Substitutions in a minibinder against a leucine-rich repeat protein

The starting design is a two-helix minibinder of 63 residues that lies against a leucine-rich repeat domain-containing protein from Chitinophagaceae, mainly through its second helix. All structures and binding effects described here are predicted by computation, and none is an experimental measurement.

Target sequence: MSSSLQHWWRQLEPQWQQAFSITAFQHTNEPTPDELAQLYATPALRFAGPSAPYPNMNFELTNLSGVEALQNLETLVVIFQKIETVKEVSRLKSLKHLFLYSNQVNSLNGIEALTALEMLYVQDNQISSFQQVEKLINLRELYINGNKIENLNGLTEEHAEKLQMFFCKPNDLLKQKEMLRVERELGIRCRSI

Starting binder sequence: SDLEKEAEELIKIIEKLIKKLEKAAKDNDWIEFDRYDAGFLNVSKELERVLEEIEKKKKKKKK

Structure prediction before any mutation:
């Protein structure tokens, strides 16, 4: 067990070793087996980049490779970073809260099987499609504003049961007719605020 | 005007969000803080847009 966790640690990219050293261990030495076991078991992690409100962190993450093996995660916050893709979260089946706002995400490929998700915050990215949420019927809060969304394909009548907060404005390419169609056909209203 | 009423509503929402942010910070609940901060950023951008539109209309009336 501990030699397996030490191997995992040593295979991490330097950016992720730095992030964990700052946020989880508060030292730069090789972490102890107990420190790694606690990290591996954690239900929640937060990585708020330099432009985020305090408490924020003086590093910039470009990928999610460091969390790929952390299957106990229920809450993941990676905000004001430089994340482009999210496929590393695909096996994190316990995730309920995923906050990825103010990154450079261009695709939600990888979240399709995260059916426990209740909160998905992906505003202020470069996403053009969110069909990956089609089976994520436990969503209560969904922020997709500030992206490149042209249509609302991905929402279904099943979402209307639990979805309480849906924000899709602004998206420069998203027309009012599409929002009215979704409200009429699915009973889902895009909130102004 | 309709735009001025919208700005007033947005300001009231911002005031409520600030109180929620203050409470989350006091409680060291940084996940809730990020949740409310996301909403605060969204409303703040909309208020800026509305205020810019009000200013544009004032300039057109003065011409």
């Amino acid at each position: 067990m501990s030699s397996s966790l030490q191997h995992w640690w040593r295979q991490l990219e330097p950016q992720w070793q730095q992030a964990f050293s700052i946020t989880a261990f508060q030292h730069t030495n090789e972490p102890t087996p107990d420190e790694l076991a606690q990290l591996y078991a954690t239900p929640a992690l937060r990585f708020a980049g330099p432009s985020a409100p305090y408490p924020n962190m003086n590093f910039e993450l470009t990928n999610l490779s460091g969390v790929e093996a952390l299957q106990n995660l229920e809450t993941l916050v990676v905000i004001f970073q430089k994340i482009e893709t999210v496929k590393e979260v695909s096996r994190l089946k316990s995730l309920k809260h995923l906050f990825l706002y103010s990154n450079q995400v261009n695709s939600l490929n990888g979240i399709e099987a995260l059916t426990a998700l209740e909160m998905l915050y992906v505003q202020d990215n470069q996403i053009s499609s969110f069909q990956q949420v089609e089976k994520l019927i436990n969503l209560r809060e969904l922020y997709i504003n500030g992206n490149k969304i042209e249509n609302l394909n991905g929402l279904t009548e099943e979402h209307a049961e639990k979805l309480q907060m849906f924000f899709c404005k602004p998206n420069d390419l998203l027309k009012q007719k599409e929002m009215l169609r979704v409200e009429r056909e699915l009973g889902i209203r895009c909130r102004s605020i | 005007s309709d735009l001025e009423k919208e700005a007033e509503e947005l300001i009231k929402i911002i005031e409520k969000l600030i109180k929620k942010l203050e409470k989350a910070a006091k409680d060291n609940d940084w996940i809730e803080f990020d949740r409310y901060d996301a909403g605060f950023l969204n409303v703040s951008k909309e208020l800026e847009r509305v205020l810019e539109e009000i200013e544009k209309k004032k300039k057109k009336k003065k011409k």

At one end of the interface, binder Trp30, Ile31, Asp34 and Arg35 rest on the target's strands, with salt bridges from Asp34 to target Arg46 and from Arg35 to target Glu141. In the middle, binder Ala38 sits against target Tyr101 and Tyr121. At the other end, binder Leu10, Ile13, Val43 and Glu46 gather around target Ile193.

The first trial, A25H, leaves predicted affinity about the same. Neither alanine nor histidine makes a lasting target contact from this spot in the binder's first helix, and the starting design remains the running best.

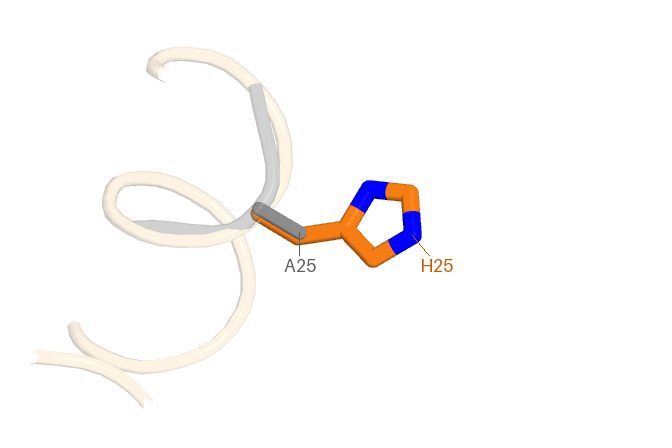
A25H, with no target residue close enough to draw; in the close-ups the old side chain is gray, the new one orange and target residues blue. These views use one predicted model apiece and draw its polar contacts as dashes; the discussion ignores those that don't recur across predictions.

With A38I, predicted affinity decreases. Binder Ala38 fits against the rings of target Tyr101 and Tyr121, whereas the isoleucine variant cannot be placed reliably on the target. A larger, branched side chain probably needs more room than these tyrosines allow, so alanine stays.

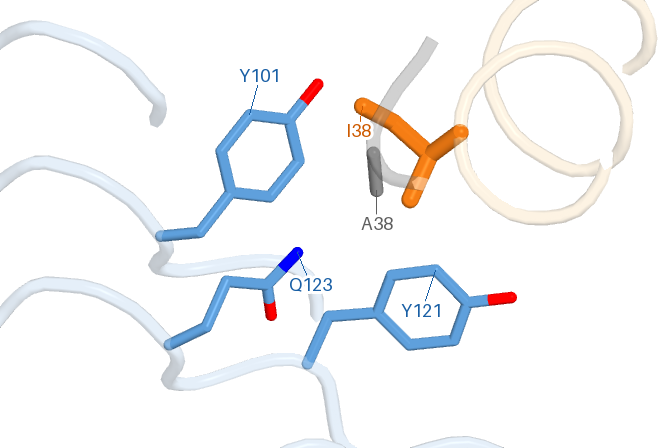
A38I beside target Tyr101, Tyr121 and Gln123.

E46L makes no appreciable difference to predicted affinity. Leucine leans on target Ile193 just as binder Glu46 does, which suggests that this contact needs the carbons of the side chain more than its charge. Glutamate is retained.

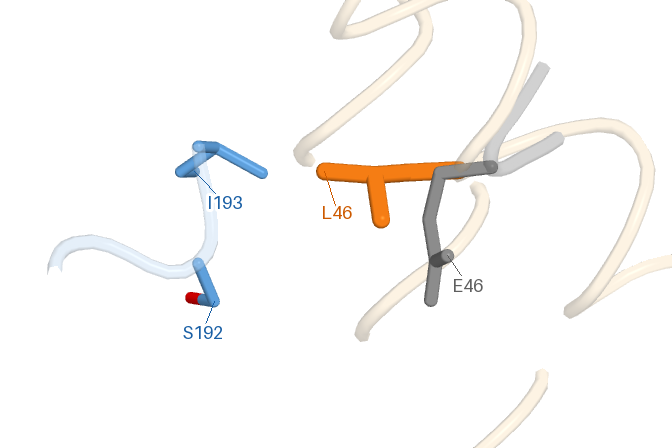
E46L near target Ser192 and Ile193.

Predicted affinity holds steady with K58R. The substitution exchanges one positive residue for another near the binder's C-terminus, where neither engages the target, and it is set aside.

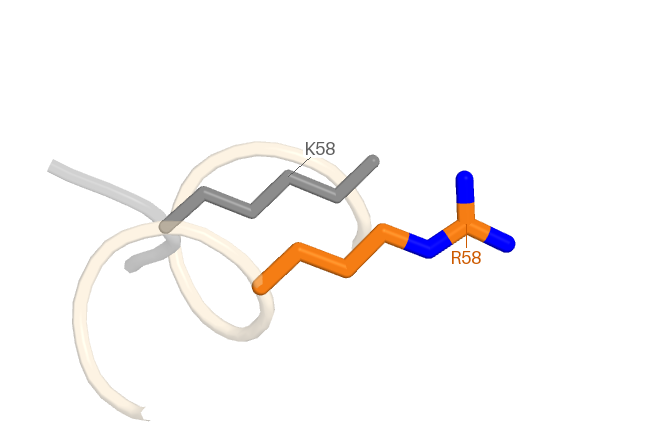
K58R, with no target residue within drawing range.

V43F increases predicted affinity. Binder Val43 touches target Ile193, while the longer phenylalanine reaches target Met165 and Phe167, nonpolar partners well suited to an aromatic ring. That new packing may outweigh the accompanying loss of contact between binder Leu10 and Ile193. The V43F design becomes the running best.

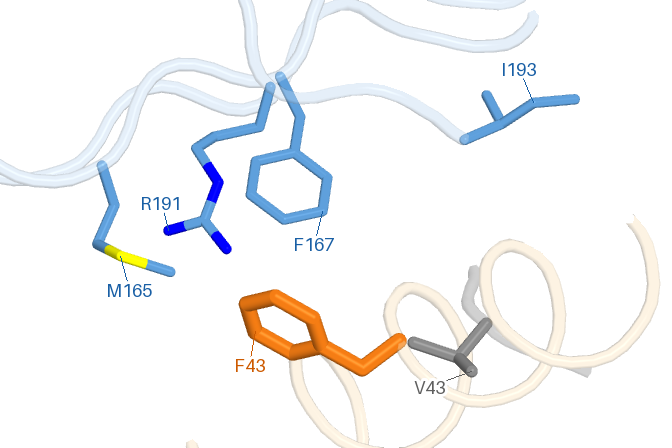
V43F among target Met165, Phe167, Arg191 and Ile193.

Added to this design, R49Y has essentially no effect on predicted affinity. Binder Arg49 only grazes target Ser192, and tyrosine finds no consistent partner, so little is lost or gained. Arginine stays.

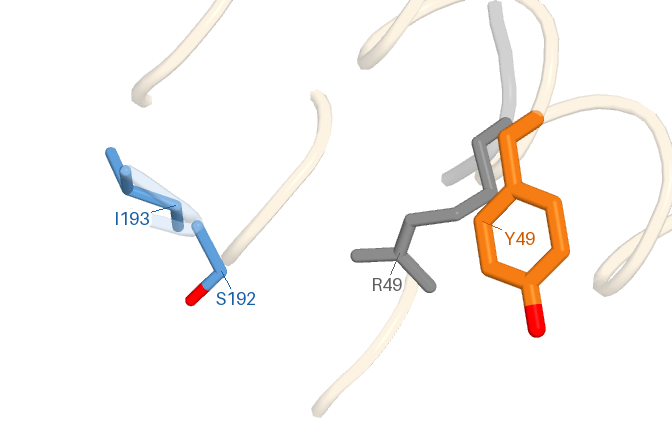
R49Y near target Ser192 and Ile193.

E46R brings a large decrease in predicted affinity. In the running best, binder Glu46 lies against target Ser192 and Ile193, but with arginine no dependable bound arrangement emerges. Since leucine was tolerated earlier, losing the negative charge is unlikely to be the whole cause. A long, positive side chain may instead be unwelcome near target Arg191, and the substitution is dropped.

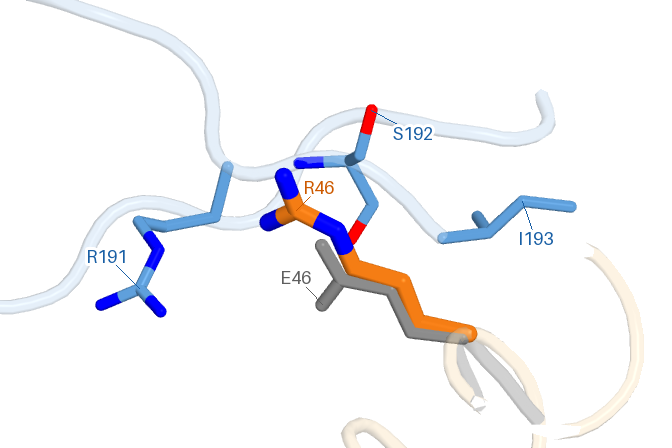
E46R, with the variant laid onto the earlier design's pose, near target Arg191, Ser192 and Ile193.

R49K leaves predicted affinity where it was. A faint contact with target Ser192 gives way to an equally faint one with target Pro170, as befits a binder position on the rim of the interface. The running best is unchanged.

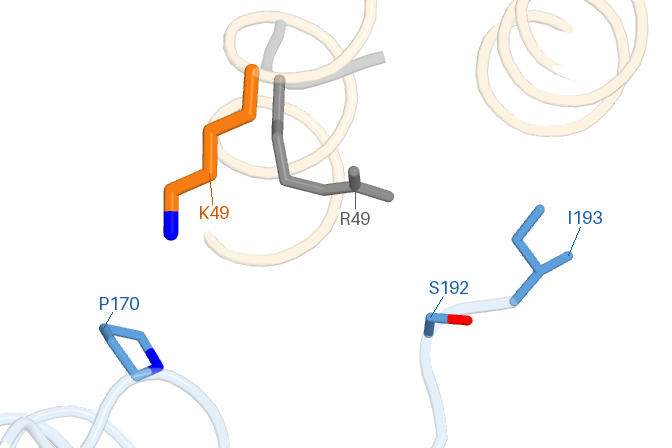
R49K with target Pro170, Ser192 and Ile193.

For K45T, predicted affinity is again about level. Binder Lys45 forms a salt bridge with target Asp124 in the starting design, but in the running best it merely brushes Asp124 and Ile193. The shorter threonine gives up these marginal contacts at no evident cost, and is not adopted.

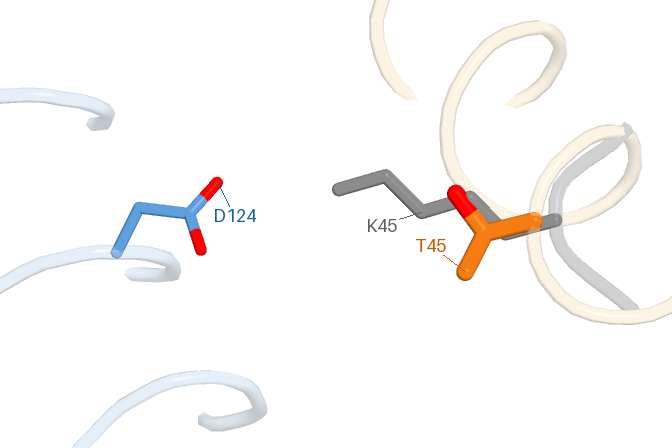
K45T opposite target Asp124.

D34W produces no clear change in predicted affinity. Binder Asp34 pairs with the charge of target Arg46, packs against it and against Val77, Ile79 and Phe99, and has a backbone hydrogen bond with Tyr101. With tryptophan the binder shifts, and the bulky ring settles on target Ala44, Arg46, Thr75 and Val77. Binder Ile31, Arg35 and Ala38 pick up contacts, while Trp30 leaves target Arg46 and Pro55. The gains and losses appear to cancel, and the running best stands.

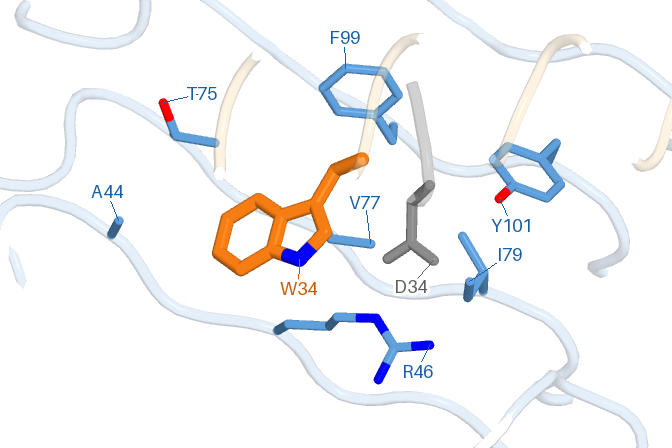
D34W with target Ala44, Arg46, Thr75, Val77, Ile79, Phe99 and Tyr101.

Predicted affinity increases with D34Y. Tyrosine keeps the aspartate's packing against target Arg46, Val77, Ile79 and Phe99, and replaces the salt bridge with a hydrogen bond to Arg46, though the bond with Tyr101 goes. A ring with a polar tip plausibly suits this nonpolar patch bordered by a charge. Nearby, binder Trp30 trades target Pro55 for Ala44 and Leu45, and binder Ile31 trades Thr75 and Val77 for His97. The running best is now D34Y/V43F.

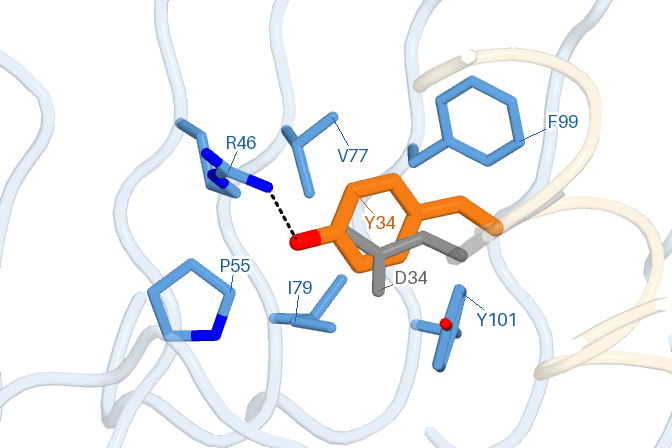
D34Y with target Arg46, Pro55, Val77, Ile79, Phe99 and Tyr101.

Y34E decreases predicted affinity. Glutamate restores a salt bridge to target Arg46 and still touches Val77 and Phe99, but lacks the tyrosine's packing on Ile79 and Arg46. Neighboring contacts also rearrange, with binder Phe33 losing target Pro53 and Leu41 gaining it. A charge pair seems a poor exchange for the ring's coverage, so tyrosine is kept.

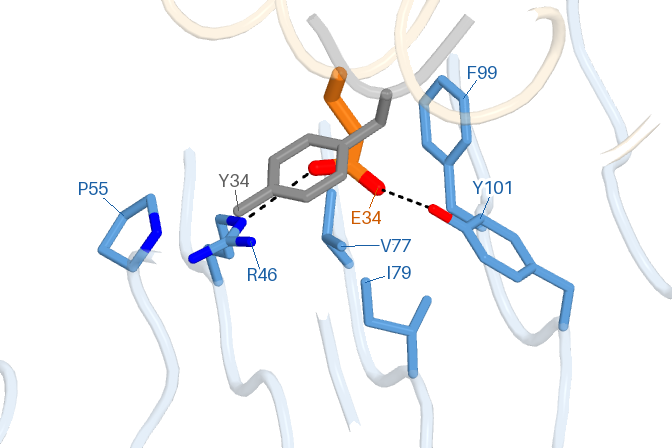
Y34E with target Arg46, Pro55, Val77, Ile79, Phe99 and Tyr101.

With A38E, predicted affinity falls sharply. The alanine's fit against target Tyr101 and Tyr121 is replaced by a complex whose arrangement is uncertain. A nonpolar and a charged replacement have now both fared badly, which points to size as the shared problem, perhaps compounded here by burying a charge. Binder Ala38 remains.

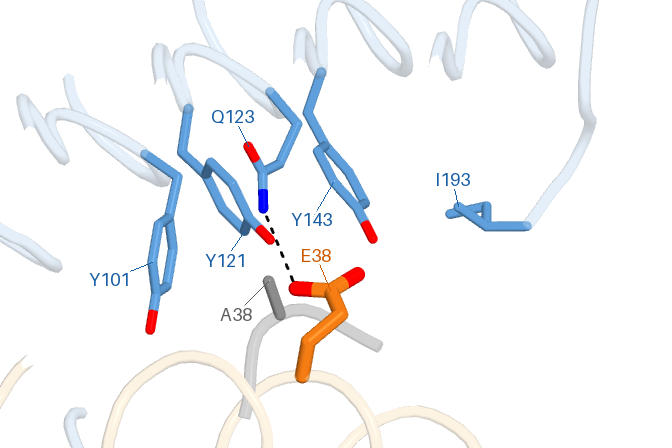
A38E with target Tyr101, Tyr121, Gln123, Tyr143 and Ile193.

Y34F causes a large decrease in predicted affinity. Without the hydroxyl, the ring cannot hydrogen-bond to target Arg46. The binder shifts, and the ring leaves target Val77, Ile79 and Phe99 to lie on Ala44, Leu45 and Arg46, all of which binder Trp30 loses. Tryptophan also moved the binder but cost nothing relative to aspartate, so a shift alone is not the explanation. Phenylalanine is the only residue tried here with no polar side-chain group, suggesting that such a group matters beside Arg46. Tyr34 stays.

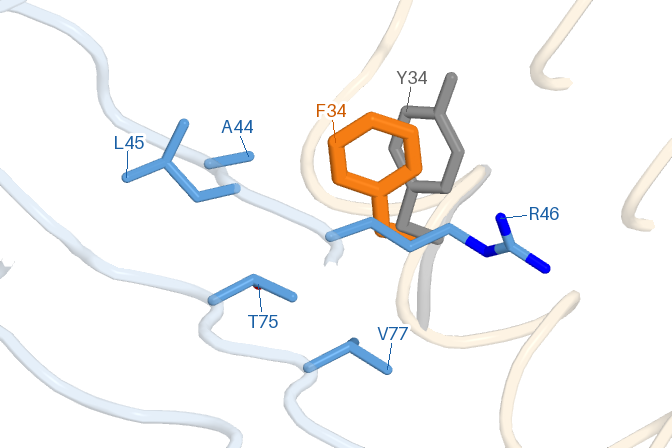
Y34F, with the old binder laid onto the new pose, near target Ala44, Leu45, Arg46, Thr75 and Val77.

D37E lowers predicted affinity. Like binder Asp37, glutamate rests on target Pro53 and hydrogen-bonds to Tyr101, but binder Phe33 moves from Pro53 to Pro55. The extra methylene may disturb the fit against this loop, although the contacts give only a partial explanation. Aspartate is retained.

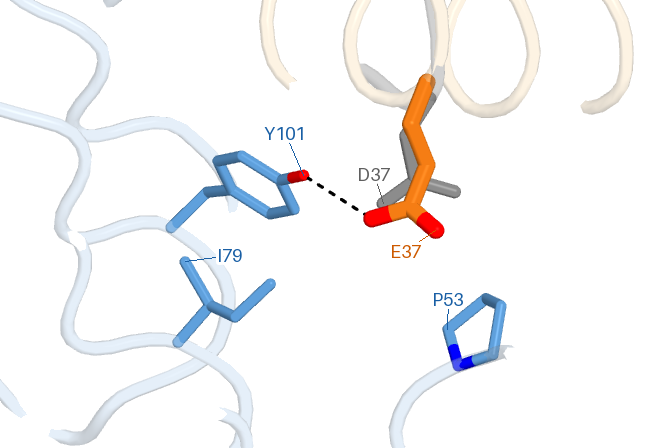
D37E beside target Pro53, Ile79 and Tyr101.

A25H, now made on D34Y/V43F, increases predicted affinity. Where alanine has no partner, histidine lightly touches target Pro55. Binder Ala38 also gains contact with target Tyr143, and Glu46 with Ile193, so the benefit may come from a small adjustment of the whole interface. The same substitution was neutral in the starting design, which shows that an effect can depend on the surrounding sequence. A25H/D34Y/V43F takes over as the running best.

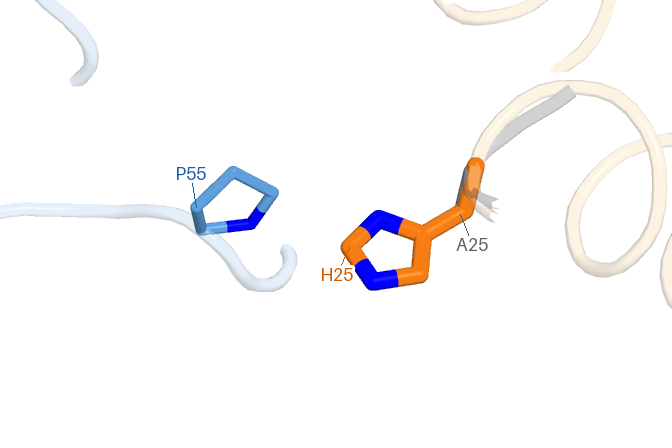
A25H near target Pro55.

Predicted affinity rises with F43A. By this stage binder Phe43 rests on target Ile193 rather than Met165 and Phe167, and alanine has no stable target contact at all. The contacts do not explain the gain, though the ring's earlier value may have lapsed as the design changed. Alanine is carried into the running best.

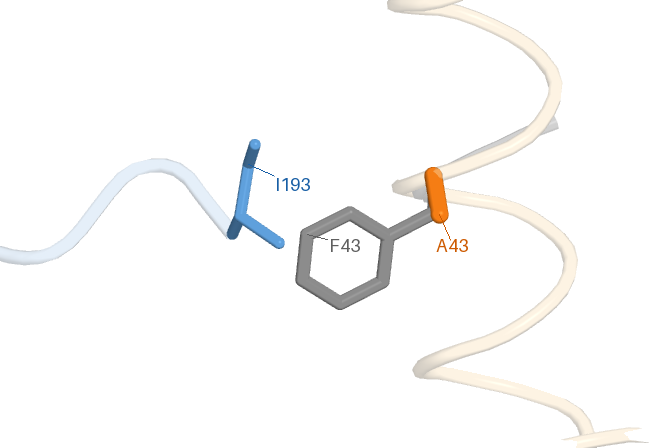
F43A near target Ile193.

I31M decreases predicted affinity by a large margin. Binder Ile31 packs against target His97, Phe99 and Met119, and methionine keeps His97 and Met119 but loses Phe99. Binder Arg35 comes into contact with Phe99 and Met119, while Ala38 parts from target Tyr143. The compact, branched isoleucine probably seats the helix better than a flexible chain does, and it stays.

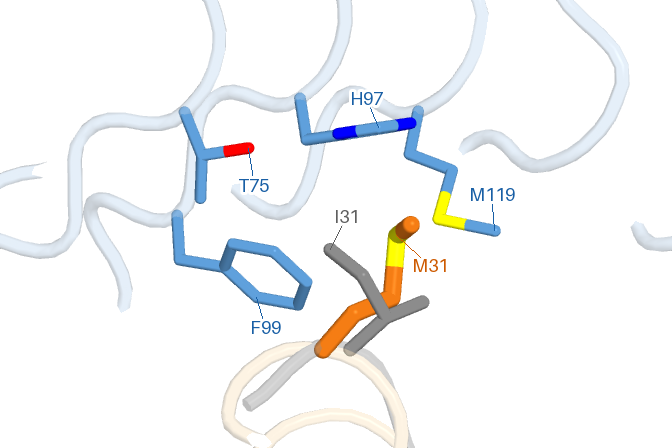
I31M with target Thr75, His97, Phe99 and Met119.

The best design overall is A25H/D34Y/V43A, with position 43 reaching alanine by way of phenylalanine. Its predicted affinity is far higher than that of the starting design, and its interface is modelled with confidence.

Final binder sequence: SDLEKEAEELIKIIEKLIKKLEKAHKDNDWIEFYRYDAGFLNASKELERVLEEIEKKKKKKKK

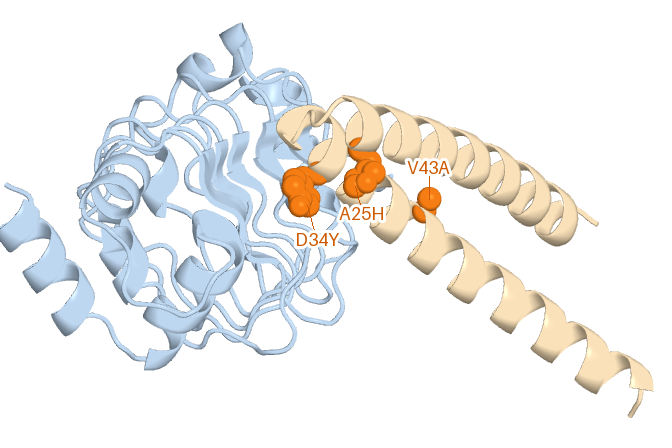
The whole final complex, with the target in pale blue, the binder in pale orange and the side chains that differ from the start as orange spheres.

For this target, the predictions favor a helix that lays aromatic and branched side chains across the strands. Binder Trp30 covers target Ala44, Leu45 and Arg46, and Ile31 fits against His97, Phe99 and Met119. Tyrosine is the preferred residue among those tried at binder position 34, spanning target Arg46, Val77, Ile79 and Phe99, although its hydrogen bond to Arg46 is not seen in the final model. Position 38 needs to stay small against the target's tyrosines, and position 37 favors the short aspartate that bonds to target Tyr101.

Around this core, binder Phe33 rests on target Pro53, and Leu41 on Phe80 and Tyr101. Binder Arg35, Asn42 and Lys45 supply polar links to target Glu141, Asn145 and Asp124, respectively. Of these supporting residues only Lys45 was varied, and it proved dispensable when tested. Histidine at 25 and alanine at 43 are favored in the context of the later designs, while positions 49 and 58 tolerate the changes tried. The predictions argue against methionine at binder position 31, phenylalanine or glutamate at 34, glutamate at 37, larger side chains at 38 and arginine at 46.